# Reading a nanobody's interface with a RelE/ParE toxin

The binder in this tutorial covers a mostly helical surface, where hydrophobic side chains lie among polar and charged ones, with strand residues along one edge. That surface belongs to a type II toxin-antitoxin system toxin of the RelE/ParE family, from Roseateles, and the sequence may represent just one domain.

Target sequence: MRFALSTQAFHDLAAILDRIRAENPLAAERYGRLFRRTFGTLAAMPGIGTRADGAGTLEFTFQRNYRIVYRPAGSTIWITRVVHVARMRSHALGSG

The binder is a 124-residue nanobody whose binding loops are CDR1, CDR2 and CDR3. Its residues are numbered sequentially along the chain, not by an antibody scheme.

Starting binder: QVQLQESGGGLVQAGGSLRLSCTVSGRSISSYPMGWFRQAAGKGREFVAAMTSVGGFTYHTDSVKGRFTISKDSAKNTMYLQMNSLKPEDTAVYYCAHPYGGRPILKPSSVDNWGQGTQVTVSS

Co-folded model of the target and the binder:
Amino acid sequence: MRFALSTQAFHDLAAILDRIRAENPLAAERYGRLFRRTFGTLAAMPGIGTRADGAGTLEFTFQRNYRIVYRPAGSTIWITRVVHVARMRSHALGSG
Amino acid sequence: QVQLQESGGGLVQAGGSLRLSCTVSGRSISSYPMGWFRQAAGKGREFVAAMTSVGGFTYHTDSVKGRFTISKDSAKNTMYLQMNSLKPEDTAVYYCAHPYGGRPILKPSSVDNWGQGTQVTVSS
Repeated sequence: MRFALSTQAFHDLAAILDRIRAENPLAAERYGRLFRRTFGTLAAMPGIGTRADGAGTLEFTFQRNYRIVYRPAGSTIWITRVVHVARMRSHALGSG
Repeated sequence: QVQLQESGGGLVQAGGSLRLSCTVSGRSISSYPMGWFRQAAGKGREFVAAMTSVGGFTYHTDSVKGRFTISKDSAKNTMYLQMNSLKPEDTAVYYCAHPYGGRPILKPSSVDNWGQGTQVTVSS
């Protein structure tokens, strides 16, 4: 299997990497490589994720608080969202 | 000031290949997402492909997936669009684009800077 990004997942990734780069450019490059490696792993072993709400939708927690949402479709793993979970739910923001 | 210069367009037969280049000055290509758009005669500018600033993630519109590949060479501060298996429908002026505010370039309204464009013409 190979992975592909939905429009929203591409948008999510671009925003995450740009935010990290604004604080630490070397970290942004490292996270970019780690995301790509992880998507490759999910394409090779889609079953390592946890079932999510929708039929055929899976989730995988990556690094500290990133959640990768994905769905197998044919020979492709579709990455549908990438979110920074802890920062979205917290009212007491750590950075800012 | 950011300046964008496209090159590599031309006339090619259907099934042929071209590689477009976009040389960026005034800013590092690695600091922002970059993208390609095209405009066929009588139409608006439409999204073709984009890539993230780091990590090498790309997104291509459905009509070019598997045929076009966006890439970059950070040392030359240049973005590329490799176009294979060209069709007459790919005939357009191709523009490289630099986003405003670091946002992904998926719509013309998200573009801060455009190049002058390079014509690609694909004959039957």

All structures and binding effects here are inferred by computation, and none is observed in an experiment. Each mutant is compared with the working design, meaning the best binder so far.

## The helical face and the groove beside it

Is the T58V mutant worth pursuing for binding? Not for binding, which is predicted to be unchanged. The binder's Thr58, in CDR2, only grazes the target's Phe10, and the similarly shaped valine does the same. Elsewhere, a backbone hydrogen bond from binder Ser30 to target Arg21 disappears, without evident cost.

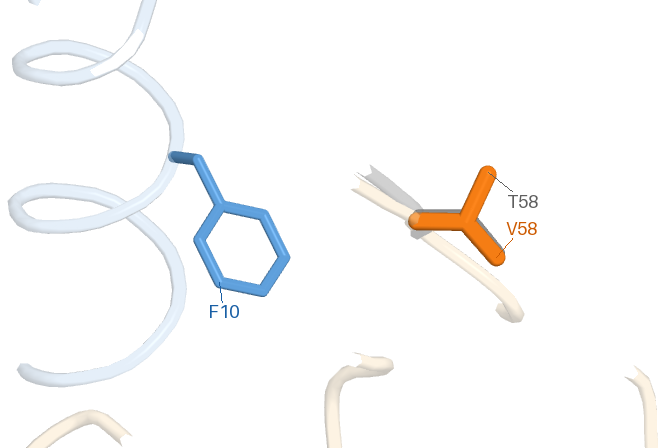
The T58V replacement beside target Phe10, with the old side chain gray, the new one orange and target residues blue. Only one of the repeated predictions is pictured each time, with dashes for its possible hydrogen bonds; the text counts only contacts that most of the models share.

Imagine a binder that differs from the working design only by G102D: how would its affinity compare? Its predicted affinity is about the same. Gly102, in CDR3, just brushes target Asp18, whereas aspartate rests against target Ala15 and forms a salt bridge with target Arg19. Binder Phe57 also reaches target Phe3. The new charge pair may gain little because both partners must give up water to form it.

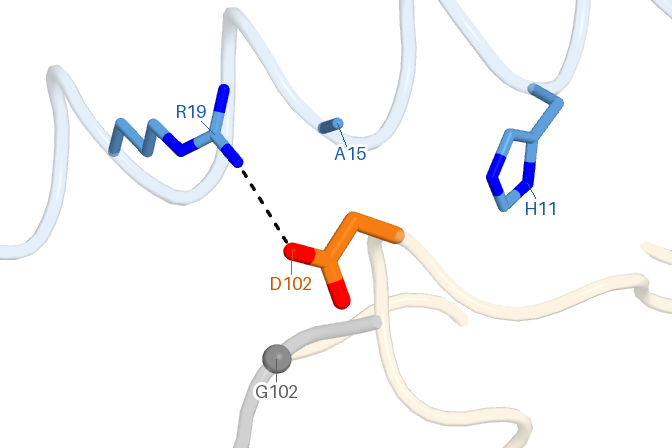
G102D with target His11, Ala15 and Arg19, the old binder overlaid on the new pose.

If the L106V mutant were built, would it beat the working design? Probably not, as the two are computed to be even. Leu106, in CDR3, has only a glancing contact with target Thr7. Valine sits more snugly against that residue, and the backbone of binder Ser31 gains a hydrogen bond to target Arg21, but neither brings an advantage.

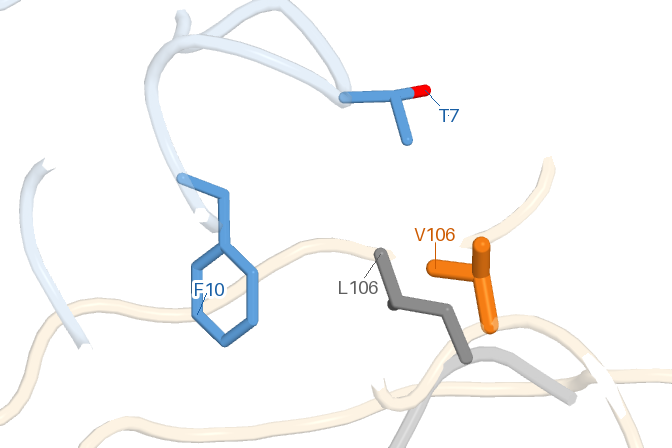
L106V beside target Thr7 and Phe10.

Does F57W reduce binding to the target? Yes, it is predicted to. Phe57, in CDR2, lies in a groove formed by the target's Leu5, Leu13, Leu17, Gly32, Phe35, Arg36 and Phe39. Tryptophan keeps much of this, reaches Phe3 and hydrogen-bonds to the Gly32 backbone, but it loses Leu17. Meanwhile, binder Pro33 leaves target Asp18, and binder Val54 meets target Arg21. The groove probably suits the smaller ring, with the bulkier one disturbing how the binder sits. The working design keeps Phe57.

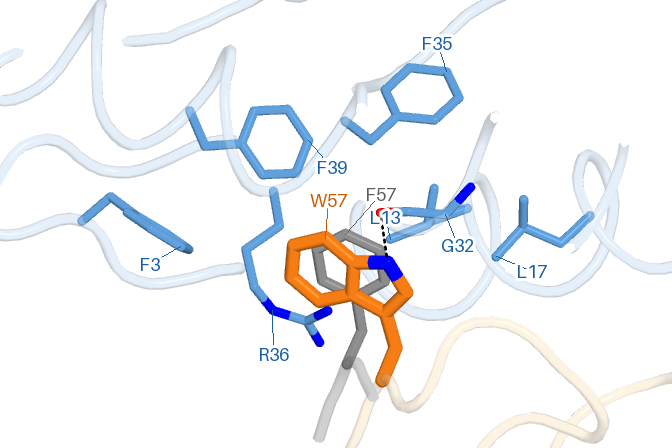
F57W among target Phe3, Leu13, Leu17, Gly32, Phe35, Arg36 and Phe39.

## Along the target's first helix

Does G102K loosen the binder's hold on the target? No, the modelled hold is unaffected. Where glycine skims target Asp18, lysine brings a positive charge near the similarly charged target Arg21. That arginine loses its bond to binder Ser30 but gains a hydrogen bond from Ser53 and contact with Val54, while binder Pro33 parts from Asp18. Since either charge is tolerated at position 102, this site is probably exposed enough for water to soften its effect.

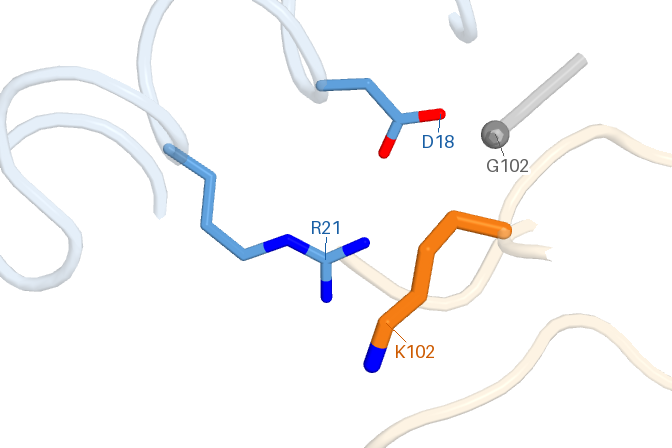
G102K near target Asp18 and Arg21.

Should the Y59F mutant bind worse than the working design? No, it is expected to bind about as well. Tyr59, in CDR2, lies against target Thr7 and Phe10 and hydrogen-bonds to Thr7. Phenylalanine gives up that bond, keeps the ring contacts and also touches target Ser6. The hydroxyl therefore appears dispensable.

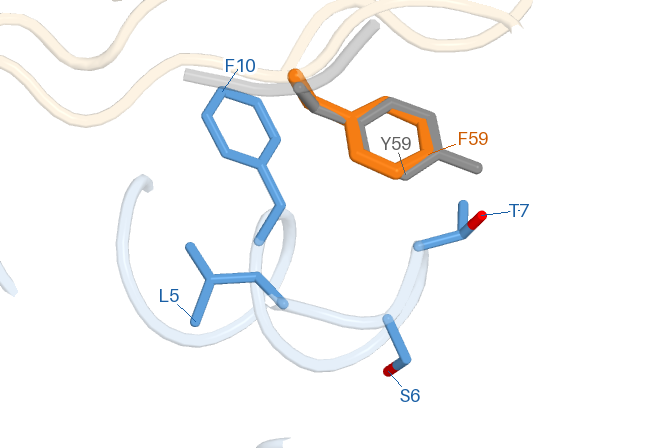
Y59F beside target Leu5, Ser6, Thr7 and Phe10.

Is L106N a replacement worth pursuing? Not for affinity, which stays level in the prediction. The binder trades leucine's faint touch on target Thr7 for asparagine's contact with target His11, and the backbone bond to target Arg21 shifts from binder Ser30 to Ser31. With leucine so lightly engaged in this design, there may be little for a polar replacement to lose.

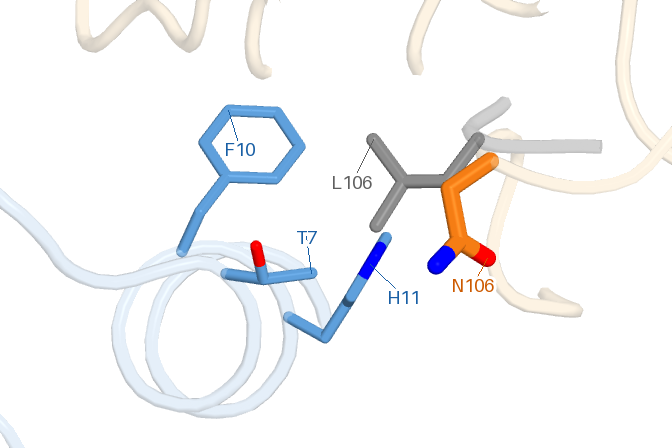
L106N beside target Thr7, Phe10 and His11.

Now picture the working design with T52V alone: how would its affinity compare? It is predicted to be lower. Threonine and valine at this CDR2 position both sit against target Phe10 and Ala14, so the difference shows up in their surroundings. Target Asp18 loses its hydrogen bond with binder Ser53 and its contact with Pro33, and the bond to target Arg21 again moves from Ser30 to Ser31.

The Pro33 and Ser30 changes also occur in mutants that hold steady, which makes the Ser53 bond the likelier culprit. The hydroxyl of Thr52 may help position the loop for that bond, and threonine stays.

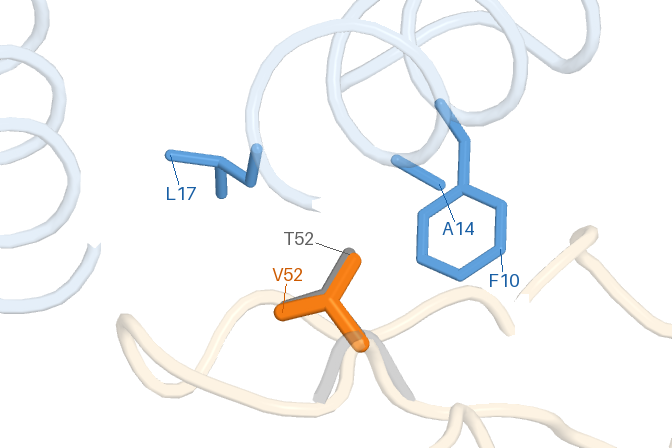
T52V against target Phe10, Ala14 and Leu17.

Would a G102A mutant outdo the working design? Probably not, since they come out even in the calculation. Alanine's methyl group turns glycine's slight touch on target Asp18 into a proper contact. As with aspartate and lysine, giving this CDR3 position a side chain makes no appreciable difference.

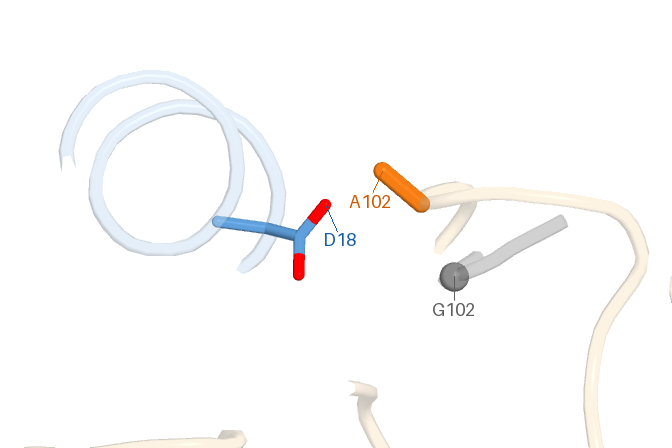
G102A next to target Asp18.

## The tip of CDR2

Does V54I weaken binding? No, predicted binding holds. Binder Val54 nestles against target Leu17, Ala28 and Glu29, and the longer isoleucine keeps the first two while exchanging Glu29 for Arg21. Binder Ser31 and Ser53 gain hydrogen bonds to that arginine, and Pro33 loses contact with target Asp18. Either branched hydrophobic side chain seems adequate to cover this patch.

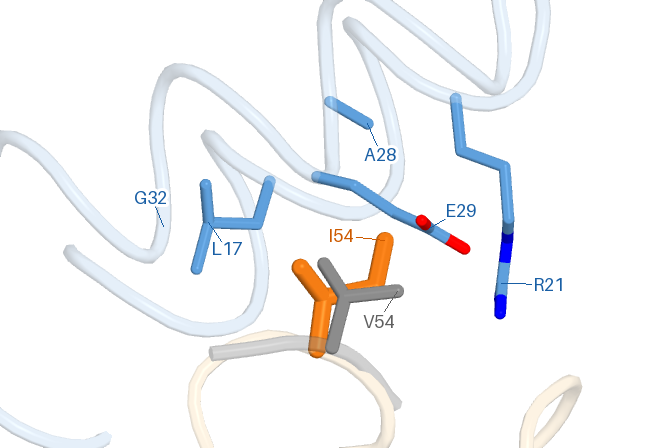
V54I among target Leu17, Arg21, Ala28, Glu29 and Gly32.

Does G56K reduce how well the binder holds on? No, the computed hold is much the same. Binder Gly56 is only marginally in contact with target Arg36, while the lysine mutant hydrogen-bonds to it through the backbone. Such a bond does not use the lysine side chain, which apparently adds little. The working design is still the starting sequence.

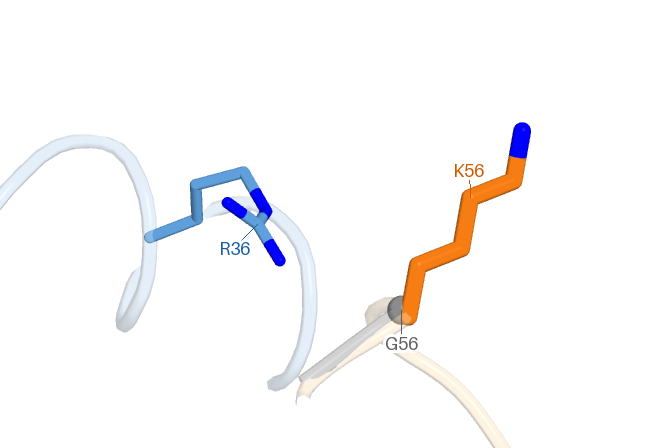
G56K beside target Arg36.

## CDR3 and neighbouring CDR1

Should the P104N mutant bind worse than the working design? No, it is predicted to bind better. Proline and asparagine at this CDR3 position both lie against target His11, so the contacts do not explain the gain. Removing proline's ring may let the backbone settle more comfortably, or a polar side chain may better suit the histidine. P104N joins the working design.

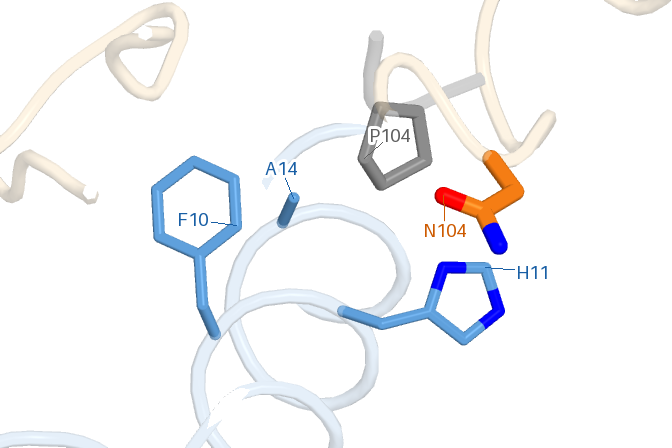
P104N near target Phe10, His11 and Ala14.

Is N104H worth pursuing from here? Not for binding, which is modelled as unchanged. Histidine only just reaches target His11, where asparagine lies against it. That the looser contact does as well suggests the earlier gain owes more to replacing proline than to any special fit of asparagine. Asn104 remains.

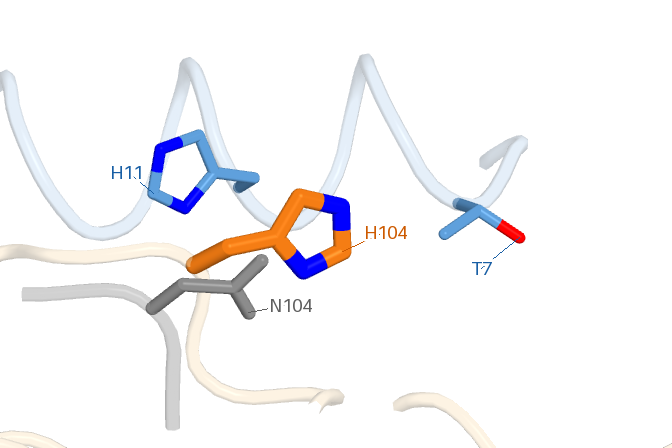
N104H near target Thr7 and His11.

Imagine adding only Y32F to the working design: how would affinity compare? The predicted affinity is higher. In CDR1, tyrosine and phenylalanine alike make only a fleeting contact with target Asp18, so the contacts offer no explanation. Removing the hydroxyl might help the ring settle within the binder, though that is conjecture. The working design now carries Y32F/P104N.

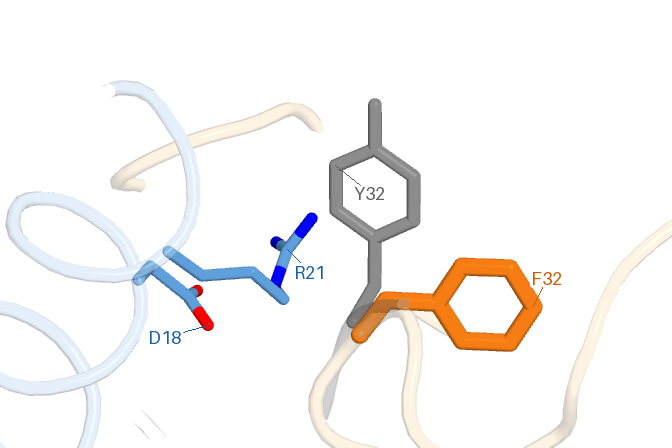
Y32F near target Asp18 and Arg21.

If the L106Q mutant were made, would it beat the working design? Probably not, as it is predicted to fall short. By now, binder Leu106 rests against both Thr7 and Phe10 of the target. Glutamine abandons them for target His11, and binder Phe57 loses a contact that it makes with target Phe3 in this working design. A new hydrogen bond from binder Asn104 to His11 does not compensate.

Why is asparagine tolerated here when glutamine is not? The two are tested in different backgrounds, and leucine now plausibly has more hydrophobic contact to lose, although glutamine's extra length could also matter. Leu106 is retained.

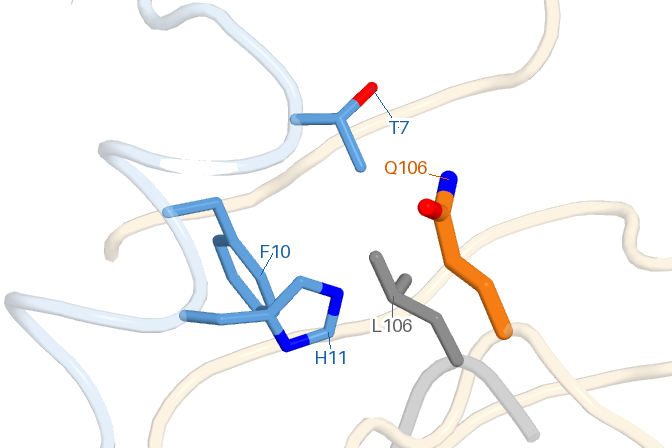
L106Q beside target Thr7, Phe10 and His11.

Does G101P reduce binding? No, it increases predicted binding. Neither glycine nor proline at this CDR3 position makes lasting contact with the target, so the effect is presumably indirect. Proline restricts the backbone far more than glycine does and may hold the loop in a shape suited to binding. G101P is carried forward.

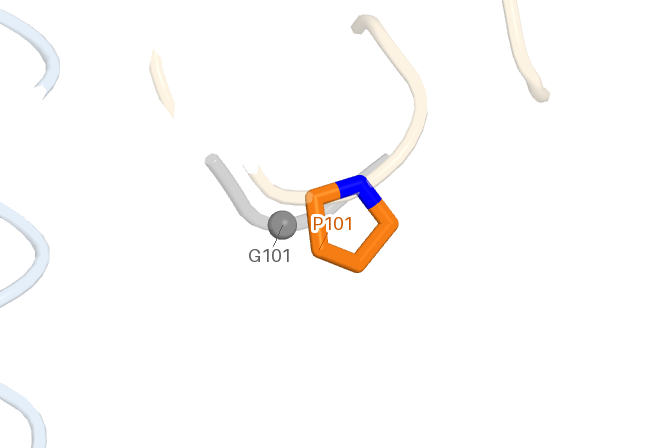
G101P, with no target residue close enough to be drawn.

## What this target wants from a binder

The best design overall is Y32F/G101P/P104N. It is predicted to bind far better than the starting nanobody, and its interface is modelled with confidence.

Final binder: QVQLQESGGGLVQAGGSLRLSCTVSGRSISSFPMGWFRQAAGKGREFVAAMTSVGGFTYHTDSVKGRFTISKDSAKNTMYLQMNSLKPEDTAVYYCAHPYPGRNILKPSSVDNWGQGTQVTVSS

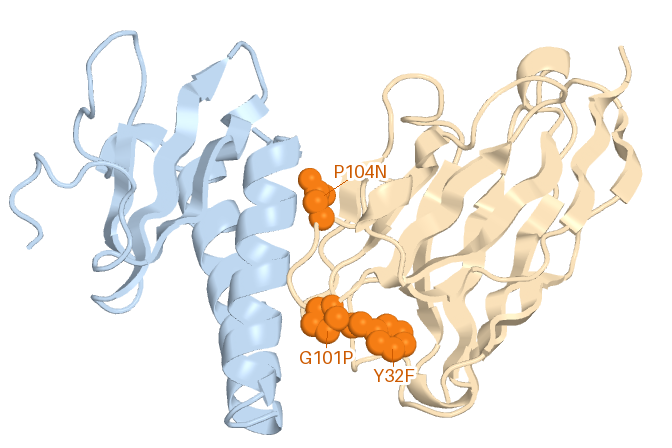
The whole final complex, with the target pale blue, the binder pale orange and side chains that differ from the start as orange spheres.

The predictions favor preserving CDR2 as the core of the interface. Binder position 57 suits phenylalanine, rather than the larger tryptophan, in the groove lined by target Leu13, Leu17, Phe35 and Phe39. Position 52 prefers threonine to valine, probably because it supports the hydrogen bond from binder Ser53 to target Asp18. Position 54 accepts valine or isoleucine, and position 59 accepts an aromatic ring with or without a hydroxyl. The backbones of binder Gly55 and Gly56 engage target Arg36.

In CDR3, the predictions favor keeping Leu106, which joins binder Ile105, Ala50, Thr52 and Tyr59 around target Phe10, and avoiding glutamine there. They also favor asparagine or histidine over proline at position 104, proline at 101, and phenylalanine at 32 in CDR1.

Added charges at binder positions 56 and 102 bring no predicted benefit, even when a salt bridge forms. The computed gains come from replacements that make no new contact of their own, which suggests keeping the hydrophobic fit intact and refining the loops around it.